# A helical minibinder at the tryptophans of a Deinococcus PH domain

W22 stood out on the target, a bacterial Pleckstrin homology domain-containing protein from Deinococcus. Its indole ring offered both a broad nonpolar face and a hydrogen-bond donor, beside the target's L18, L21 and L24. The site also included a second tryptophan, W48.

Target sequence: MITLTFGPNTLILDVMGLDRLWSLKSHLELPLSHIQQVRVEEQAAIPWKEGLRAPGTHLPGVLAAGTFYTHGRKVFADIREGQPALVLELHHESYDQLIFQTDDLQADLLRIREALPS

Starting binder, 94 residues: PKEVEKIYEEYLEVYKKAAKVIKKLIKESKKFSKEDKESMRLHLIAQKFGAKTYIKEFRENPEEYYEEYLQLFKEMLKNAKKILKILKKILKRQ

Predicted structure:
């Protein structure tokens, strides 16, 4: 589970609880200008059989936590699979994509969209 | 292939140690919720599943993607050691 905090030009993602341990990340911070797109994936998953060489924790159909490499892309995930998640497509960052879940996913989607330049 | 196999064996030893700590936390901790304990159980299952899958794939064709598997197993071992260190600190504080 992730909690979002909005600065003037930044988005801060705080990893909550034991997911900090399983992902080996407690905090991610990025400029809002580095977010190319935000969307909801209604059934979030990390593809297992598409050539994935991942140091992250993955139990297909259940959970994904940490860093994953898929199709030449670096992804950070903190999800229970098969449930809705937020997806951020990034540029100018070490991660190409962030996929995660928050307590109020729709509210956070709108907050991010309102903060992005259109 | 010997270097990857050596790292895999070292990973299994670290995994066994982490599993012992997690099982003790699940059994004895009053500070962790049922959800936290389920998260601990799922972590053990996922780590074992991932390691078994990757070593099986490596052994099927060790010369192809050798450097990728070498780096993958090195990173897996490094992460497992970090997790074990944190788990031991958590257990000590119980």

At the outset, binder helix 2 ran from target W22 past L63 and L59 to W48, while helix 3 reached target L21 and L24. Every structure and outcome described here was predicted by a model, and none was checked by experiment.

## The binding faces of helices 2 and 3

The first candidate, A46L+L72I+I83L, left a much weaker predicted binder. Originally, binder A46 had rested against target L59, binder L72 against target R53 and A54, and binder I83 against target L21 and L24. The candidate could not be placed reliably on the target, so its contacts were unknown and no single change could be blamed.

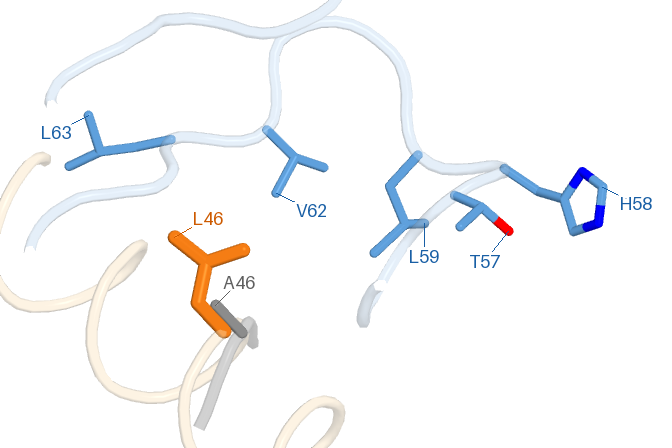
A46L near target T57, L59, V62 and L63, with the old side chain gray, the new one orange and target residues blue. Only one of the repeated predictions is pictured each time, with dashes for its possible hydrogen bonds; the text counts only contacts that most of the models share.

L42E+Y54R+Y69R was predicted to bind more tightly than the running best. Binder position 42 exchanged nonpolar contact with target V62 and L63 for a salt bridge to target R80. Binder Y54 had touched target W48 and hydrogen-bonded to the backbone of target A54, whereas neither new arginine found a steady partner. The charge pair was a plausible source of the gain, though this candidate could not separate the changes. All three were carried forward.

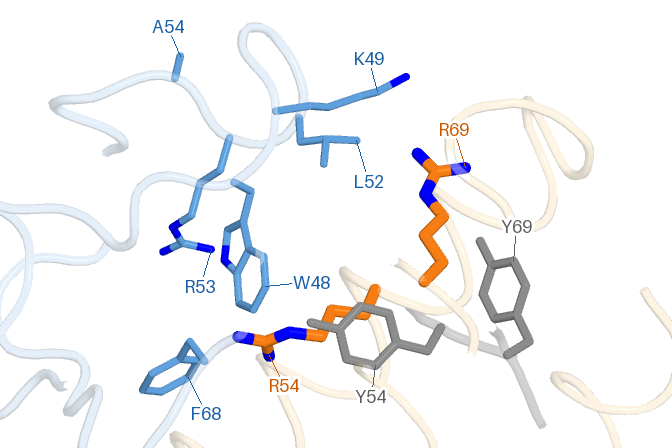
Y54R and Y69R, with target W48, L52, R53 and A54.

E42I+A46M+I86L was predicted to make the binder looser than the running best. Binder I42 lost the bridge to target R80, binder M46 reached target G61 and V62, and position 86 stayed against target L21. The binder shifted, gaining a salt bridge from its R54 to target E81 but pulling its S39 and M40 away from target W22. Either the lost charge or the added bulk could have been responsible.

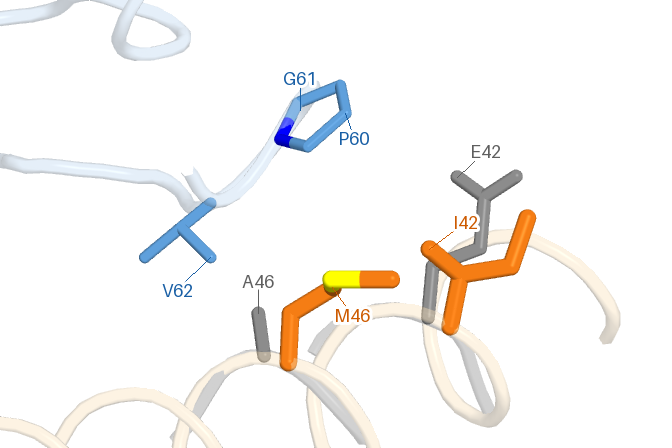
A46M and E42I near target P60, G61 and V62, with the old binder laid onto the new pose.

E75Q yielded a binder expected to grip about as firmly as the running best. Binder E75 had no steady partner at this stage, and the neutral glutamine lay against target Y69. That contact apparently added little, and the glutamate stayed.

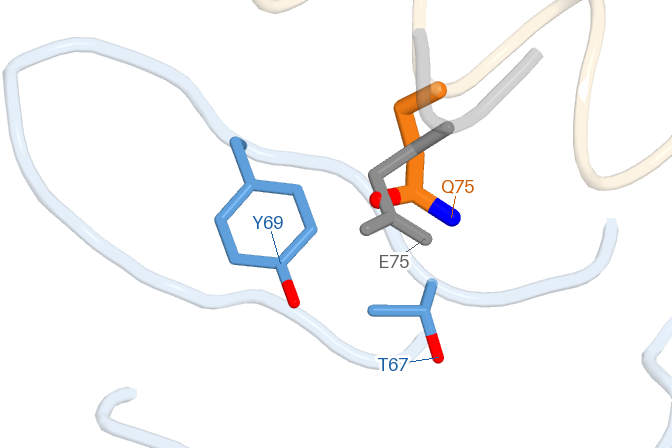
E75Q beside target T67 and Y69.

For E68D+L72K+L87H, the predicted affinity declined steeply. Binder E68 and L72 had made no lasting contact in the running best, while binder L87 had leaned on target L21. A polar histidine might have suited that oily patch poorly, but no dependable bound arrangement emerged to show it.

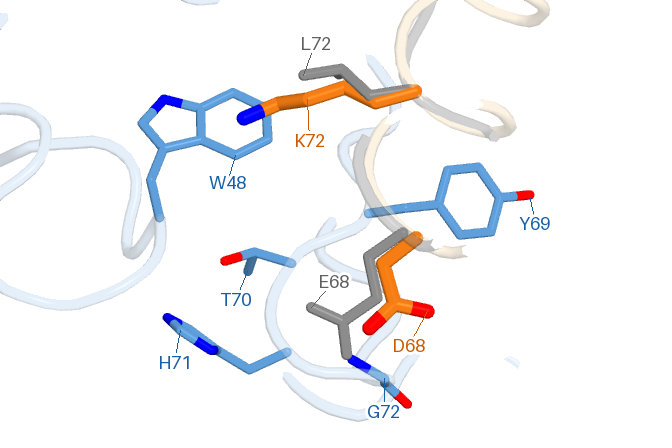
L72K and E68D near target W48, Y69 and H71, with the candidate laid onto the earlier design's pose.

## Helix 2 and the target's loops

With E57D, the binder was predicted to bind more avidly. Binder E57 had only grazed target L52 and R53. Aspartate, shorter by one methylene, settled against that leucine and hydrogen-bonded to the arginine's backbone. Since the charge was unchanged, a better fit of the shorter side chain seemed the likely explanation. This candidate became the running best.

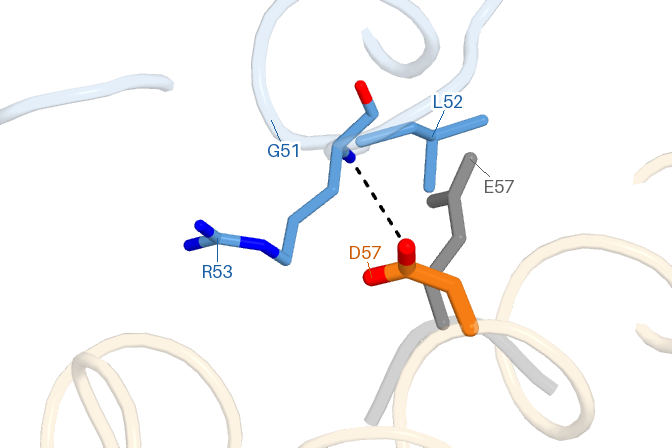
E57D beside target G51, L52 and R53.

Q47F left the binder weaker in the prediction. Neither glutamine nor phenylalanine held a steady contact here, but the binder moved, separating its I22 from target W22 and its F49 and T53 from target W48. The ring's cost therefore appeared indirect.

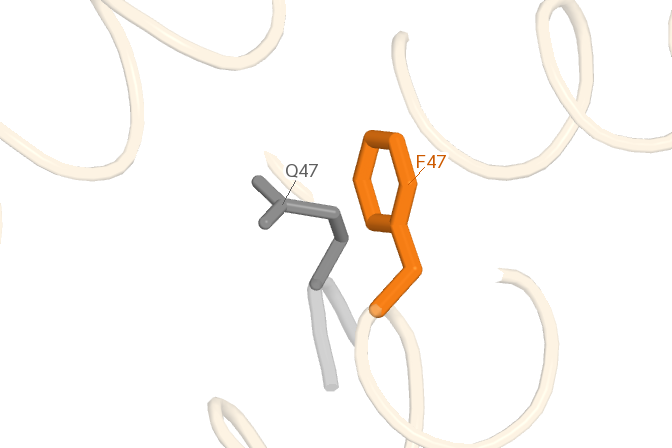
Q47F, with no target residue close enough to be drawn.

The reversion E42L was computed to bind more loosely than the running best. Leucine touched target L63 again, and a shift restored some starting contacts, including the hydrogen bond from binder Q47 to target T57. The salt bridge to target R80 disappeared, however, as did contact between binder I22 and target W22. Made alone, this change showed that glutamate contributed, probably through its charge pair.

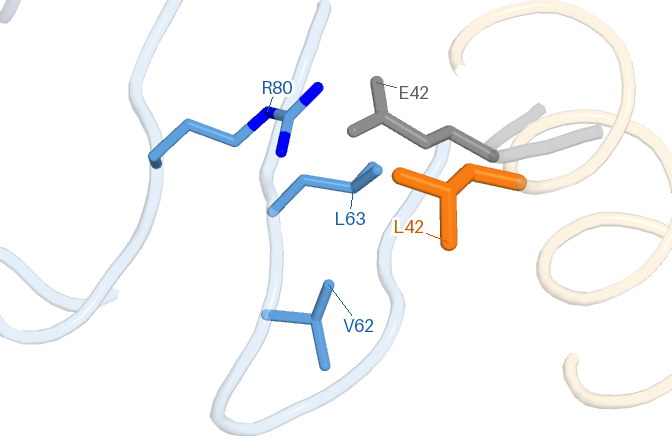
E42L among target V62, L63 and R80.

## Around target W48

F49Y+G50S+R54Y was expected to make the binder looser than the running best. Binder F49 had nestled among target W48, T57 and L59, of which tyrosine kept only L59. Binder S50 found no partner, and position 54, by now touching target W48, kept that contact. The binder also shifted, drawing its T53 off that tryptophan. An added hydroxyl at 49 may have disturbed a snug fit, though it was not tried alone.

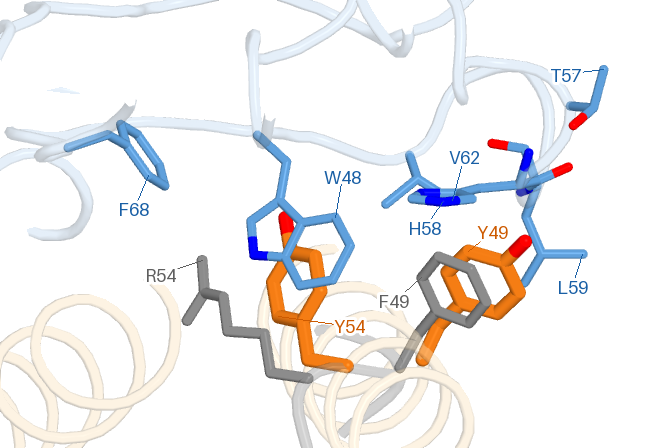
F49Y and R54Y, with target W48, T57, L59 and V62.

G50S alone yielded a predicted grip about as firm as that of the running best. Glycine had just brushed target W48, and serine lay against it. There seemed to be room for a small side chain, which pointed to the tyrosines as the previous candidate's trouble. Glycine was retained.

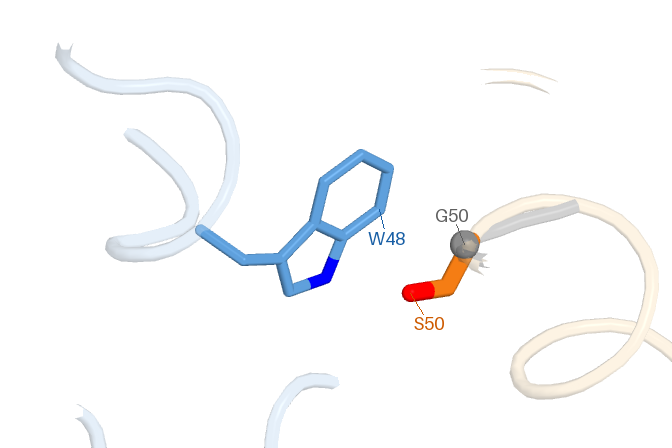
G50S beside target W48.

For Q47F+F49Y+R54Y, the computed affinity fell. Binder F47 merely skimmed target W22 and T57, binder Y49 lay against target L59 and P60, and binder Y54 scarcely reached target A54. Positions 49 and 54 had thus both left target W48, and the shifted binder also withdrew its L87 from target W22. More aromatic surface had not brought better contact with the tryptophans.

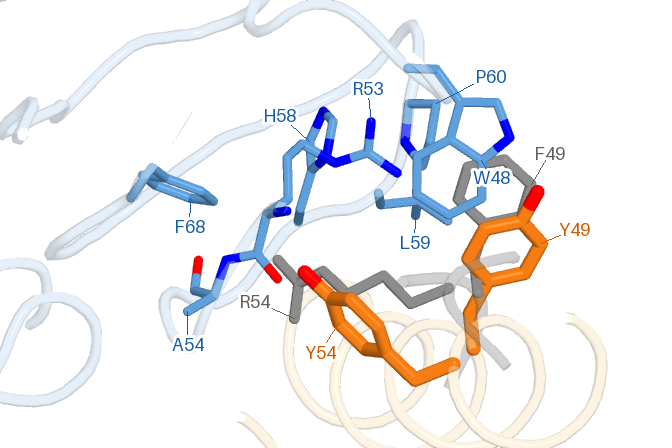
F49Y and R54Y, with target W48, A54, L59 and P60.

With R69Y, the binder was expected to bind less avidly. Binder R69 had no steady partner, and the restored tyrosine reached target W48, but binder F49 and T53 lost their hold on that ring. Arginine may have helped by leaving the tryptophan available to helix 2.

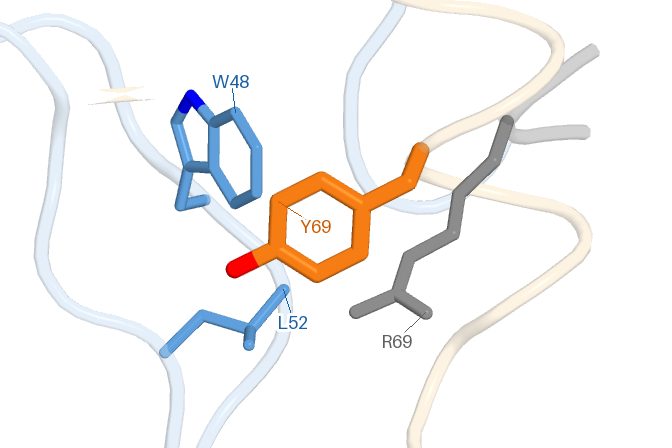
R69Y near target W48 and L52.

## The end of helix 3 and the middle of helix 2

L87M left a far weaker modelled binder. Binder L87 had sat against target W22, whereas methionine made only glancing contact with target L21. The binder shifted, and its F49, T53 and R54 all parted from target W48. The branched leucine thus seemed to help seat even distant parts of the interface.

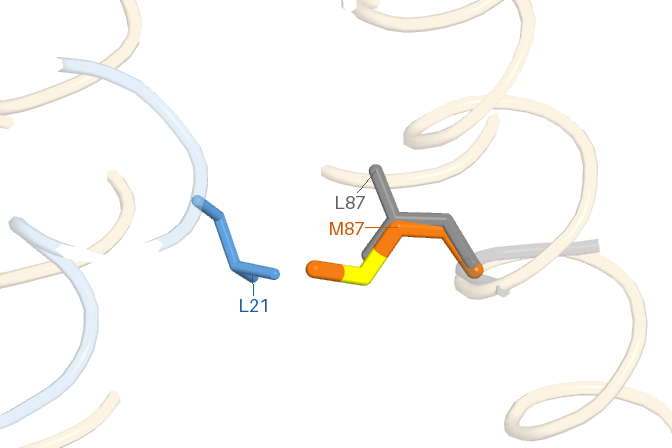
L87M beside target L21, with the old binder laid onto the new pose.

A46W+F49V+E75L was predicted to be looser than the running best. Binder position 46 exchanged target L63 for target I46, A64 and E81. Binder V49 kept target L59 but lost W48 and T57, while binder L75 added target T67 to the Y69 contact that glutamate had by then acquired. The new contacts apparently could not offset the smaller side chain at 49, the bulk at 46, or both.

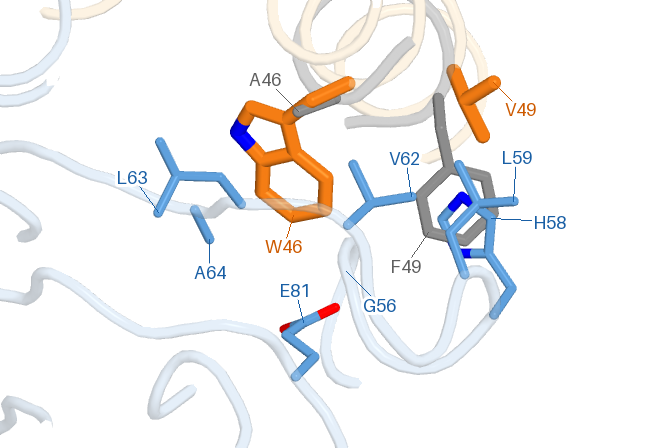
A46W and F49V, with target L59, L63, A64 and E81.

For E42D+E68S+L87K, the expected affinity dropped sharply, and the model settled on no credible complex. The changes shortened the binder's partner for target R80, removed a glutamate that hydrogen-bonded to the backbone of target H71 and G72, and put a charge where leucine had met target W22. Any could have mattered, although the result echoed the other replacements of binder L87.

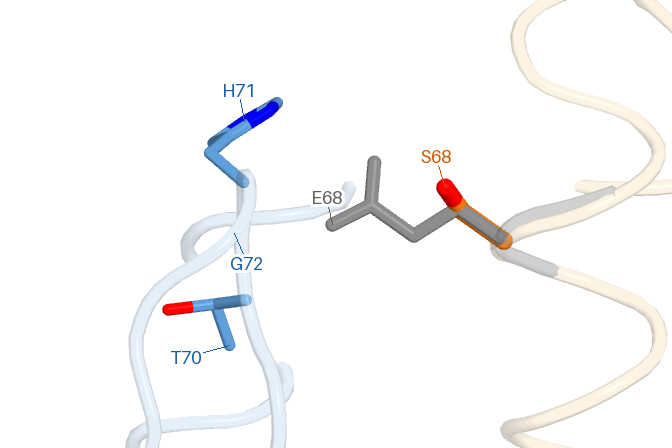
E68S near target T70, H71 and G72, with the candidate laid onto the earlier design's pose.

With G50N, the prediction was for less avid binding. Where glycine had lightly touched target W48, asparagine hydrogen-bonded to the backbone of target L63, and binder F49 lost contact with the tryptophan. Since serine had been tolerated, the larger amide may have exceeded the available room.

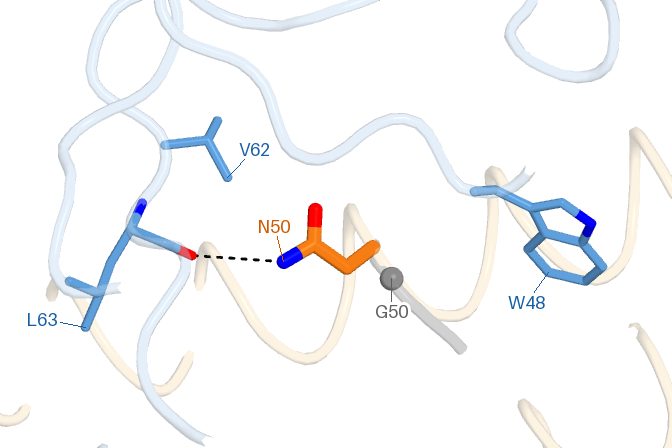
G50N among target W48, V62 and L63.

L87F was computed to make the binder much looser than the running best. Phenylalanine met target L21 instead of W22. As the binder moved, its R54 left target W48 for F68 and the backbone of target A65 and T67, and its K82 lost target L24. Together with the methionine result, this suggested that position 87 needed leucine's shape as well as its hydrophobicity.

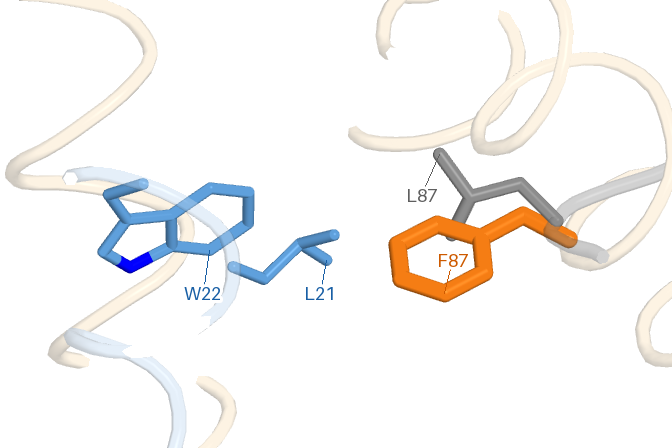
L87F near target L21 and W22, with the old binder laid onto the new pose.

A46M yielded a binder computed to grip less firmly than the running best. Alanine had fitted against target L63, while methionine spread to target W48, V62 and A64 instead. Every candidate with a larger residue here had fared worse, and this isolated change suggested that a small one let helix 2 sit more comfortably.

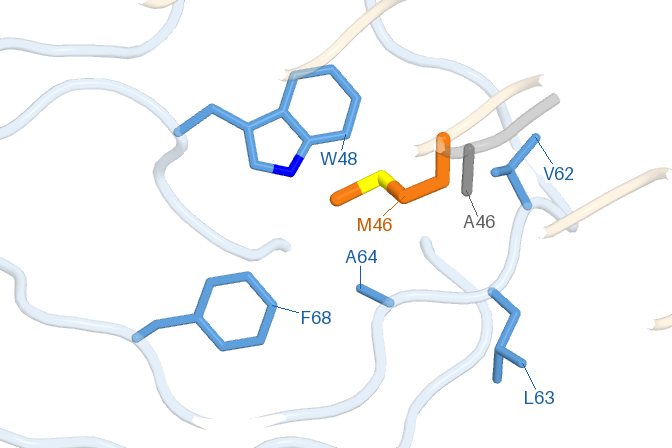
A46M among target W48, V62, L63 and A64.

## The loop between helices 2 and 3

For Y65K, the predicted affinity improved, and the change was kept. Neither tyrosine nor lysine at this binder loop position made steady contact with the target, so the contacts did not explain the gain.

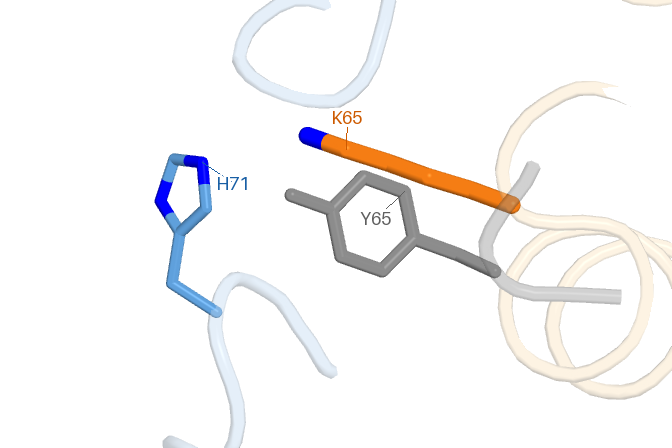
Y65K, with target H71.

## The interface as a whole

The best design overall carried L42E+Y54R+E57D+Y65K+Y69R and was predicted to bind far better than the starting binder.

Final sequence: PKEVEKIYEEYLEVYKKAAKVIKKLIKESKKFSKEDKESMREHLIAQKFGAKTRIKDFRENPEEKYEERLQLFKEMLKNAKKILKILKKILKRQ

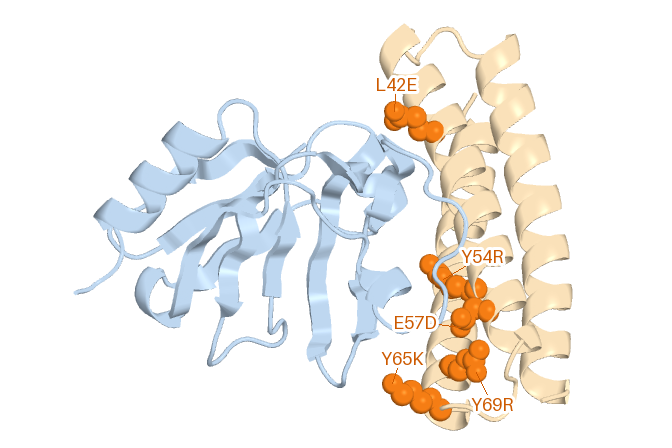
The final complex, with the target pale blue, the binder pale orange and side chains that differ from the start as orange spheres.

The predictions favored a binder that held both target tryptophans at once. Around target W22, binder S39 supplied a hydrogen bond, and binder I22, M40, H43, I83 and L87 supplied packing. Leucine at 87 mattered especially, since every candidate that replaced it fared far worse. Target W48 was held by binder F49, T53 and R54. Phenylalanine at 49 and arginine at 54 belonged to the favored arrangement, though neither was changed alone.

Beside these nonpolar patches, the predictions preferred glutamate at binder position 42 to pair with target R80, and the shorter aspartate at 57 to meet the backbone of target R53. They favored small residues in the middle of helix 2, with alanine at 46 and glycine or serine at 50. Lysine at binder position 65 and arginine at 69 outperformed tyrosine without any steady target contact. The changes to avoid were added bulk at 46 or 47, a side chain larger than serine at 50, replacement of binder L87, and new contacts gained at the expense of the existing hold on either tryptophan.